The target was small ribosomal subunit protein bS16 from Planctomycetota: MVRIRLQRQGRRNAPFYRLNAIDQRTRRDGRVIEALGWFNPLEKDAEKQLSLNGERIQYWLSVGAQPTETVRDMLGRAELLPAKMKEQWEADRKHARDVVEQKKAAAEAEAAAAAAGEGEKAQG

The starting binder was a nanobody, numbered sequentially along its chain: DVQLVESGGGLVQPGGSLRLSCAASGDILFLNSMGWYRQAPGKQRELVATIRNDGSTEYADSVKGRFTISRDNAKNTVYLQMNSLRPEDTAVYYCNAELRFGGLFSDEYWGQGTLVTVSS

The predicted pose of the binder on its target:
Amino acid sequence: MVRIRLQRQGRRNAPFYRLNAIDQRTRRDGRVIEALGWFNPLEKDAEKQLSLNGERIQYWLSVGAQPTETVRDMLGRAELLPAKMKEQWEADRKHARDVVEQKKAAAEAEAAAAAAGEGEKAQG
Amino acid sequence: DVQLVESGGGLVQPGGSLRLSCAASGDILFLNSMGWYRQAPGKQRELVATIRNDGSTEYADSVKGRFTISRDNAKNTVYLQMNSLRPEDTAVYYCNAELRFGGLFSDEYWGQGTLVTVSS
Repeated sequence: MVRIRLQRQGRRNAPFYRLNAIDQRTRRDGRVIEALGWFNPLEKDAEKQLSLNGERIQYWLSVGAQPTETVRDMLGRAELLPAKMKEQWEADRKHARDVVEQKKAAAEAEAAAAAAGEGEKAQG
Repeated sequence: DVQLVESGGGLVQPGGSLRLSCAASGDILFLNSMGWYRQAPGKQRELVATIRNDGSTEYADSVKGRFTISRDNAKNTVYLQMNSLRPEDTAVYYCNAELRFGGLFSDEYWGQGTLVTVSS
């Protein structure tokens, strides 16, 4: 229905992003319903780097607008997610970190097993 | 979150060269700068070189003219070309990434480090 999405602007040298509420139903790109802010990653002055309309963002979230995963993470870190969405976002972050740690542990165990097998062959 | 994967460390003779690599993956939209720090035994971690997302660079005085930092934007990989290496360059080299979203948040990520040893 309504999504909150970052839209990249600028074709050369200068990425610039707009945060928009969009109507997803009719197009892949959707129709912009409301501009919610912008982000200039190249700007050196942090106070000039971004502009967010927190009140309008929170309104759209309150009526069920769905942020993209990148936007949800951005808004969670910026403390703009409503309580239930923040709770789910934190749980999802924890799970993703746990999966990364499990994969690292499995890879280390495989490497240790391979090293042990190599040592056995070398002795035998 | 951002993951950093470093490579390229090793043992090299004085006057030699090494090239370190650091690939960044994950949440790179907010990536403001990447760089290299080093820590020799018994010393504090110190800046070696950084490169911003706009391409501007900064170097420690001790490495100017010998080290060159560069970035491959397509691969989100930063390189440190180290030439004319000296024994005092011996250290663990850490990749660093700084994320920034205006004044709302900033984060810093570190690699695990890669050992560079310069000795005859």

All structures and outcomes described here were computational predictions, and none came from an assay.

## Step 1: Phe30, Arg100, Gly102

Relative to the starting design, valine in place of Phe30, tryptophan in place of Arg100 and isoleucine in place of Gly102 made a far poorer predicted binder. Phe30 had rested against target Phe39 and Met74, Arg100 had hydrogen-bonded to the backbone of target Lys44, and the Gly102 backbone had bonded to target Gln49. The variant could not be placed reliably, so the cause remained unclear.

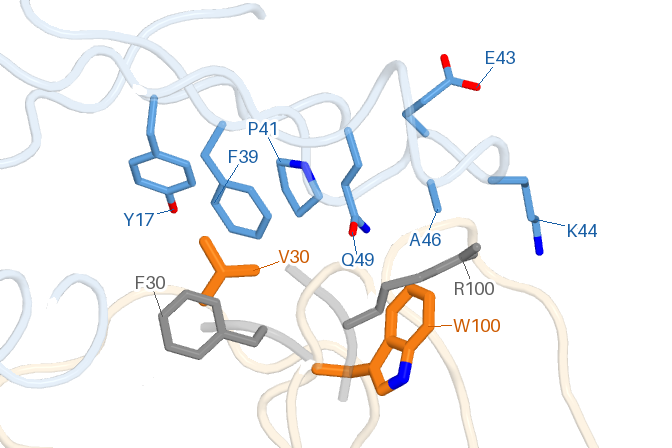
Tryptophan in place of Arg100 and valine in place of Phe30 near target Phe39 and Lys44, with old side chains gray, new ones orange and target residues blue. Dashes in these pictures mark polar contacts in a single prediction; the discussion ignores those that don't recur across predictions.

## Step 2: Phe30, Leu99, Gly102

Incorporating tyrosine in place of Phe30, asparagine in place of Leu99 and serine in place of Gly102 sharply reduced predicted affinity. No dependable complex emerged. Leu99 had only grazed target Arg77, so added polarity at Phe30's hydrophobic contact, or lost backbone freedom at Gly102, may have mattered more.

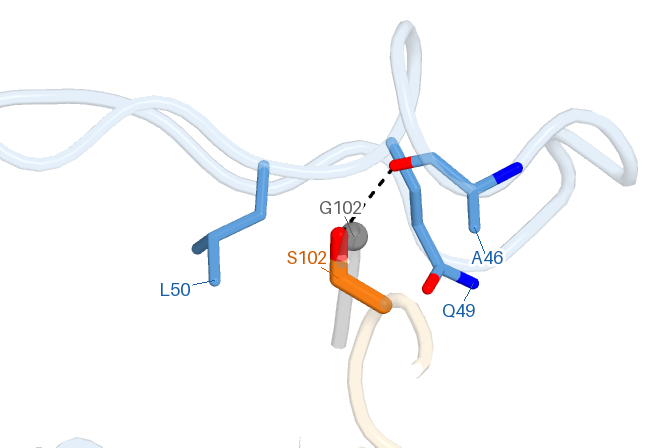
Serine in place of Gly102 near target Ala46, Gln49 and Leu50.

## Step 3: Leu99, Arg100, Gly103

Tryptophan in place of Leu99, with phenylalanine in place of both Arg100 and Gly103, greatly hindered modelled binding. The binder's position became uncertain. Phenylalanine lacks arginine's hydrogen-bonding groups, and three new aromatic side chains may have distorted the binder's CDR3 loop.

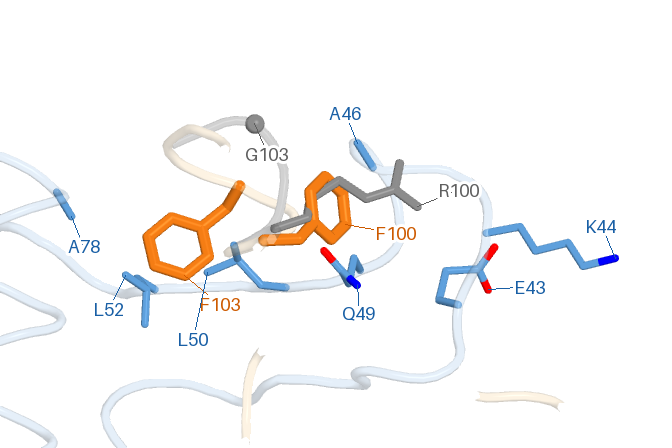
Phenylalanine in place of Arg100 and Gly103, overlaid on the earlier pose near target Lys44, Ala46 and Leu50.

## Step 4: Leu29, Asn32, Phe101

With asparagine in place of Leu29, arginine in place of Asn32 and tyrosine in place of Phe101, the binder was predicted to hold the target far less firmly. Leu29 had lain against target Tyr17, and Phe101 among target Phe39, Leu50, Leu52 and Met74. Polar groups plausibly suited these surfaces poorly, although no trustworthy structure showed this.

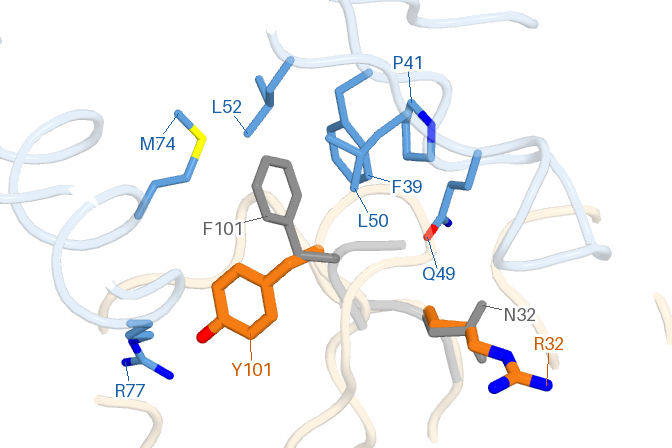
Tyrosine in place of Phe101 and arginine in place of Asn32, overlaid on the earlier pose near target Phe39, Pro41 and Met74.

## Step 5: Asp54, Leu99, Phe101, Tyr109

Glutamate in place of Asp54, leucine in place of Phe101 and isoleucine in place of both Leu99 and Tyr109 made a roughly equivalent predicted binder. Glu54 formed a salt bridge with target Lys44, and Leu101 kept contact with target Leu50 and Met74. Binder Asp27 and Asp107 lost their bridges to target Arg77, perhaps cancelling any gain. The starting sequence remained the best design so far.

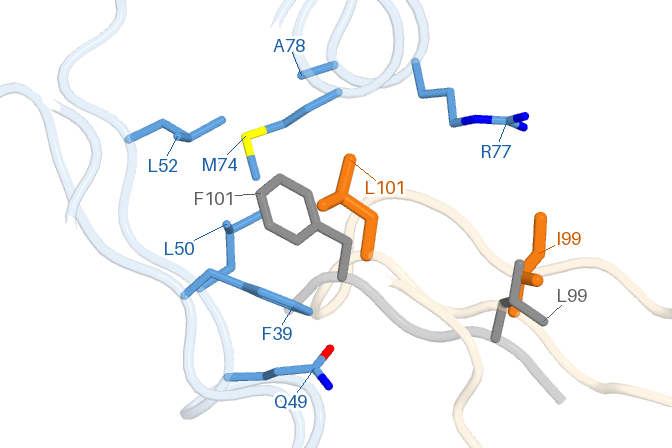
Leucine in place of Phe101 and isoleucine in place of Leu99 near target Leu50, Met74 and Arg77.

## Step 6: Asp54, Phe101, Gly102, Phe105

Introducing phenylalanine in place of Asp54, arginine in place of Phe101, serine in place of Gly102 and isoleucine in place of Phe105 greatly lowered computed affinity. The complex was left unresolved. Charge at position 101 may have been costly in a hydrophobic patch near the positive target Arg77.

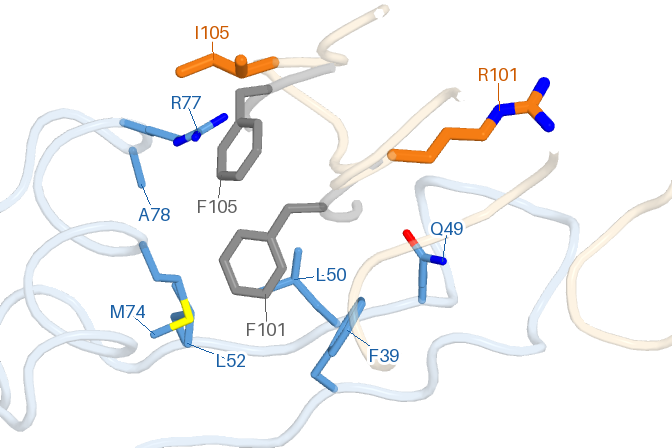
Arginine in place of Phe101 and isoleucine in place of Phe105, overlaid on the earlier pose near target Met74 and Arg77.

## Step 7: Arg52, Gly102, Leu104

Tryptophan in place of both Arg52 and Leu104, with glutamine in place of Gly102, severely hindered predicted binding. Arg52 had bonded to the backbone of target Leu42, and Leu104 had fitted against target Leu50 and Ala78. Crowding was a possible cause, but no reliable arrangement was found.

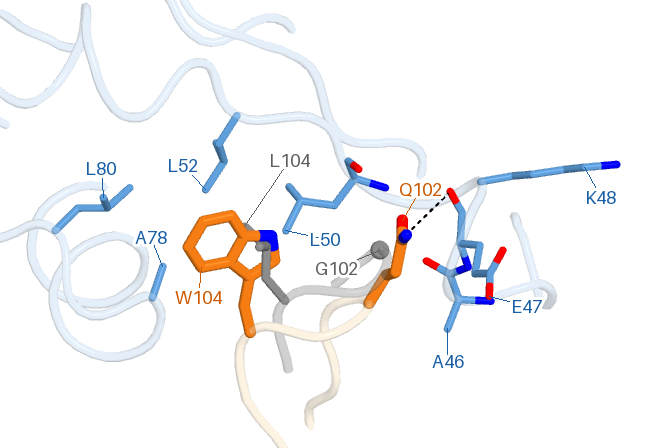
Glutamine in place of Gly102 and tryptophan in place of Leu104 near target Leu50 and Ala78.

## Step 8: Arg52, Asp54, Phe101

With glutamate in place of Arg52, glutamine in place of Asp54 and tyrosine in place of Phe101, the modelled binder held the target much less firmly. It shifted, and position 52 lost its contacts with target Leu42 and Lys44. Tyr101 left the hydrophobic patch to lie against target Arg77 and hydrogen-bond to target Asp73, possibly because its hydroxyl needed a polar partner.

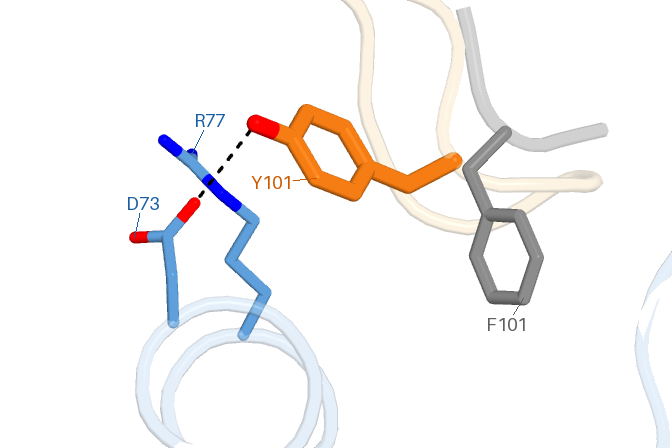
Tyrosine in place of Phe101 near target Asp73 and Arg77, with the old binder overlaid on the new pose.

## Step 9: Gly102, Phe105, Asp107

Arginine in place of Gly102, tyrosine in place of Phe105 and threonine in place of Asp107 gave a much poorer predicted binder. Its placement was uncertain. The swaps removed an acidic partner of target Arg77 and added positive charge, which probably suited this basic region badly.

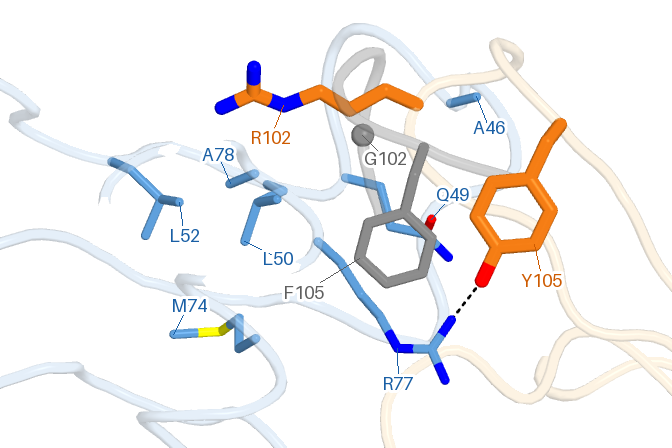
Arginine in place of Gly102 and tyrosine in place of Phe105 near target Gln49 and Arg77.

## Step 10: Arg52, Asp54, Phe101, Phe105

Incorporating tyrosine in place of each of Arg52, Asp54 and Phe105, with leucine in place of Phe101, boosted predicted affinity. Tyr54 lay against target Lys44, which aspartate had only brushed. Leu101 retained target Phe39, Leu50 and Met74, Tyr105 stayed against target Arg77, and binder Arg100 gained contact with target Ala46.

The new packing may have outweighed the loss of hydrogen bonds from binder positions 52 and 53 and of Asp107's salt bridge, although no single swap could be credited. All four were carried forward.

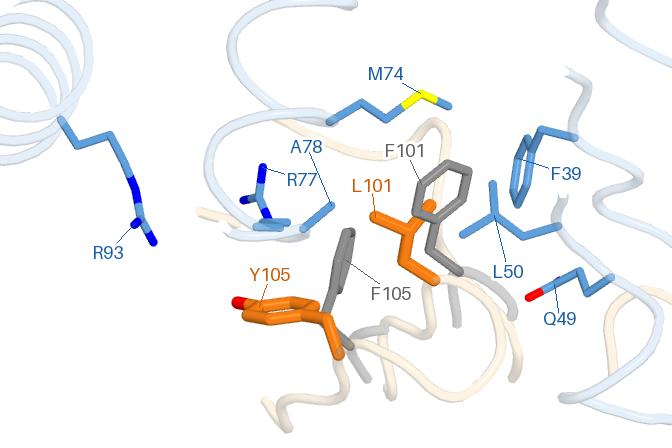
Leucine in place of Phe101 and tyrosine in place of Phe105 near target Leu50, Met74 and Arg77.

## Step 11: Ser56, Gly103, Asp107

For this new binder, aspartate in place of Ser56, serine in place of Gly103 and glutamate in place of Asp107 helped predicted binding. Positions 56 and 107, previously without steady partners, formed salt bridges with target Lys44 and Arg93, respectively. Ser103 preserved glycine's backbone hydrogen bond to target Ala46.

Better charge pairing, aided by glutamate's longer reach, may have compensated for reduced hydrophobic contact at binder Leu101 and Leu104. This variant became the best design so far.

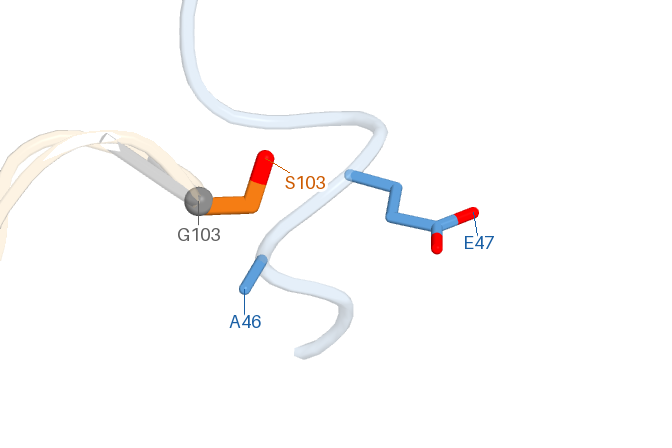
Serine in place of Gly103 near target Ala46 and Glu47.

## Step 12: Asp27, Asn53, Arg100

With histidine in place of Asp27, valine in place of Asn53 and glycine in place of Arg100, the binder's predicted hold was far weaker. Arg100 had hydrogen-bonded to target Gln49 and the backbone of target Glu43 and Lys44, whereas glycine scarcely reached Gln49. His27 met target Asp73 but gave up the bridge to target Arg77. These losses probably exceeded the gains elsewhere.

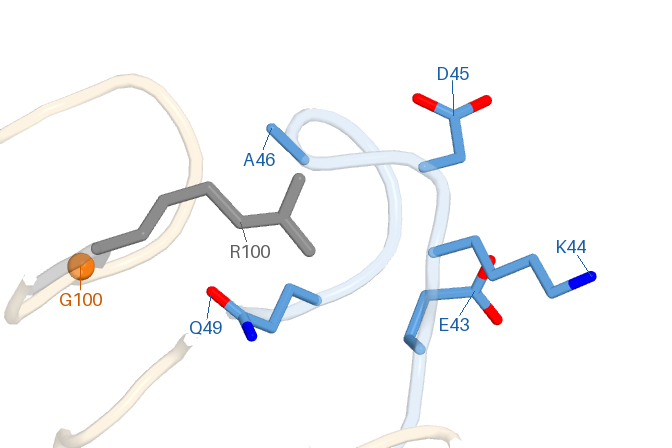
Glycine in place of Arg100 near target Glu43, Lys44 and Gln49.

## Step 13: Leu29, Leu101, Ser103, Tyr109

Relative to the best design so far, isoleucine in place of Leu29, serine in place of Leu101, valine in place of Ser103 and phenylalanine in place of Tyr109 made a comparable predicted binder. Ile29 still met target Tyr17, but Ser101 made only glancing contacts. Val103 traded a backbone bond for packing against target Ala46 and Glu47, perhaps compensating. The swaps were not kept.

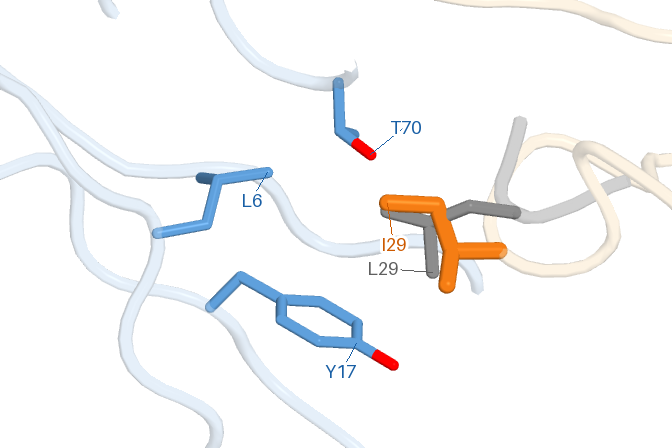
Isoleucine in place of Leu29 near target Leu6, Tyr17 and Thr70.

## Step 14: Asp56, Leu99, Leu101, Ser103

Introducing threonine in place of Asp56, tyrosine in place of both Leu99 and Leu101, and glutamine in place of Ser103 greatly reduced expected affinity. Both tyrosines maintained contact with target Arg77. However, position 56 lost its bridge to target Lys44 and position 103 its backbone bond to target Ala46, which may have contributed.

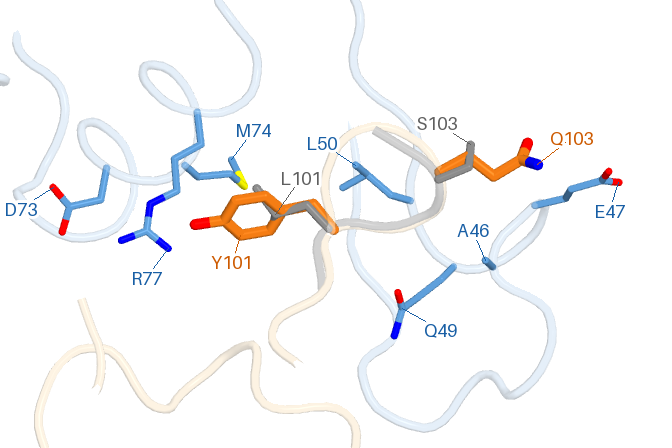
Tyrosine in place of Leu101 and glutamine in place of Ser103 near target Ala46, Met74 and Arg77.

## Step 15: Leu101, Ser103, Ser106

Phenylalanine in place of Leu101, glycine in place of Ser103 and lysine in place of Ser106 strongly hindered computed binding. Position 101 exchanged target Met74 for Leu50, binder Leu99 lost its packing against target Arg77, and Gly103 kept the backbone bond. These modest changes did not explain the drop, though Lys106, while making no steady contact, might have been repelled by the target's arginines.

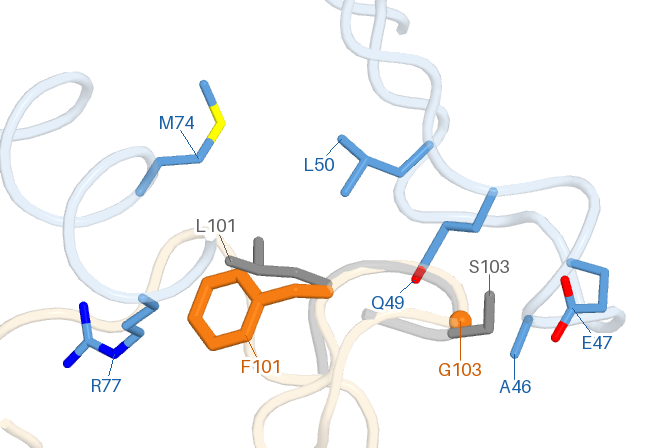
Phenylalanine in place of Leu101 and glycine in place of Ser103 near target Ala46, Leu50 and Met74.

## Step 16: Tyr54, Leu99, Arg100

With glutamine in place of Tyr54, aspartate in place of Leu99 and tryptophan in place of Arg100, the binder was expected to grip far less firmly. No credible complex was obtained. The swaps presumably disturbed packing against target Lys44 and Arg77, along with Arg100's hydrogen bonds.

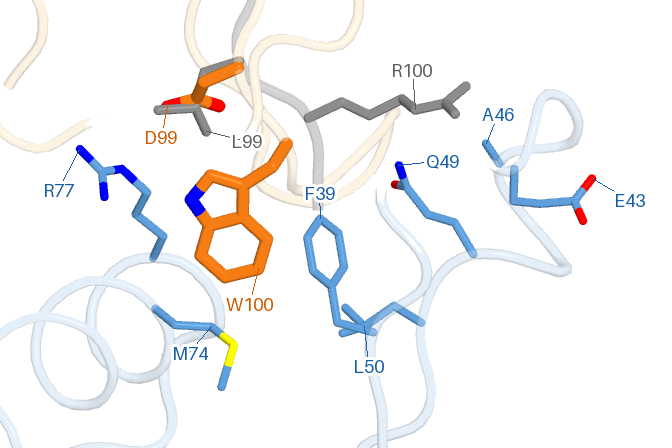
Tryptophan in place of Arg100 and aspartate in place of Leu99, overlaid on the earlier pose near target Glu43, Gln49 and Arg77.

## Step 17: Asn32, Tyr54, Glu107

Glutamine in place of Asn32, glutamate in place of Tyr54 and tryptophan in place of Glu107 produced a far poorer modelled binder. Glu54 gained a salt bridge with target Lys44, and Trp107 leaned on target Arg77. This apparently did not repay the loss of two bridges, from Glu107 to target Arg93 and from binder Asp27 to target Arg77.

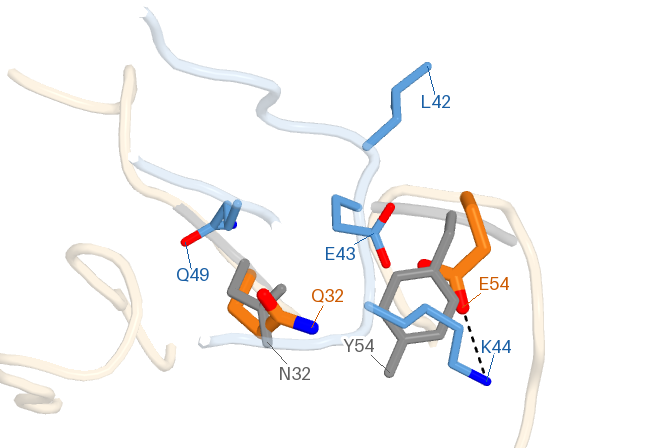
Glutamate in place of Tyr54 and glutamine in place of Asn32 near target Glu43, Lys44 and Gln49.

## The resulting design

The best design overall came from step 11 and included the swaps of step 10. It was predicted to bind far better than the starting nanobody: DVQLVESGGGLVQPGGSLRLSCAASGDILFLNSMGWYRQAPGKQRELVATIYNYGDTEYADSVKGRFTISRDNAKNTVYLQMNSLRPEDTAVYYCNAELRLGSLYSEEYWGQGTLVTVSS

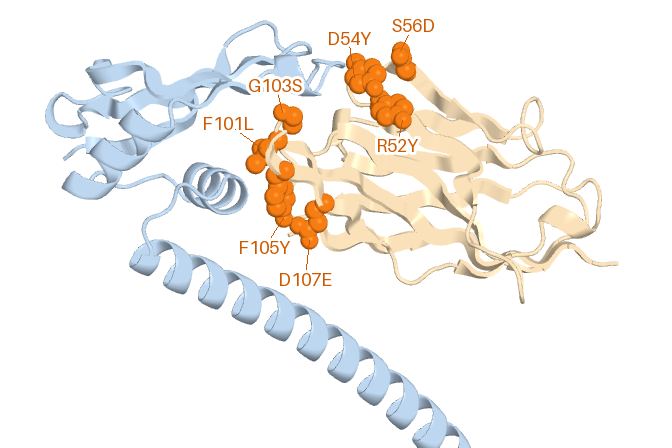
The whole final complex, with the target pale blue, the binder pale orange and side chains that differ from the start as orange spheres.

## What the predictions favored

The predictions favored a hydrophobic core flanked by acidic side chains. Binder Leu29 and Phe30 covered target Tyr17, Phe39, Thr70 and Met74, while binder Leu99, Leu101, Leu104 and Tyr105 covered target Leu50, Met74 and Arg77. Around them, binder Asp1, Asp27 and Glu107 paired with the target cluster of Arg77, Arg93 and Arg97, and binder Tyr54 and Asp56 offered target Lys44 a ring and an opposite charge. Binder Arg100 and the backbones of Gly102 and Ser103 supplied hydrogen bonds to the target stretch from Glu43 to Gln49.

Because swaps always came in groups, preferences at single positions remained inferences. The predictions favored keeping arginine at binder position 100 and glycine at 102, since every variant that replaced either fared far worse. They also favored aliphatic side chains at 29 and 99, phenylalanine at 30, acids at 56 and 107, and leucine at 101, although serine was tolerated there in one combination. They argued against tyrosine or arginine at 101, extra bulky rings in CDR3, and removing acids or adding positive charge near the target's arginines.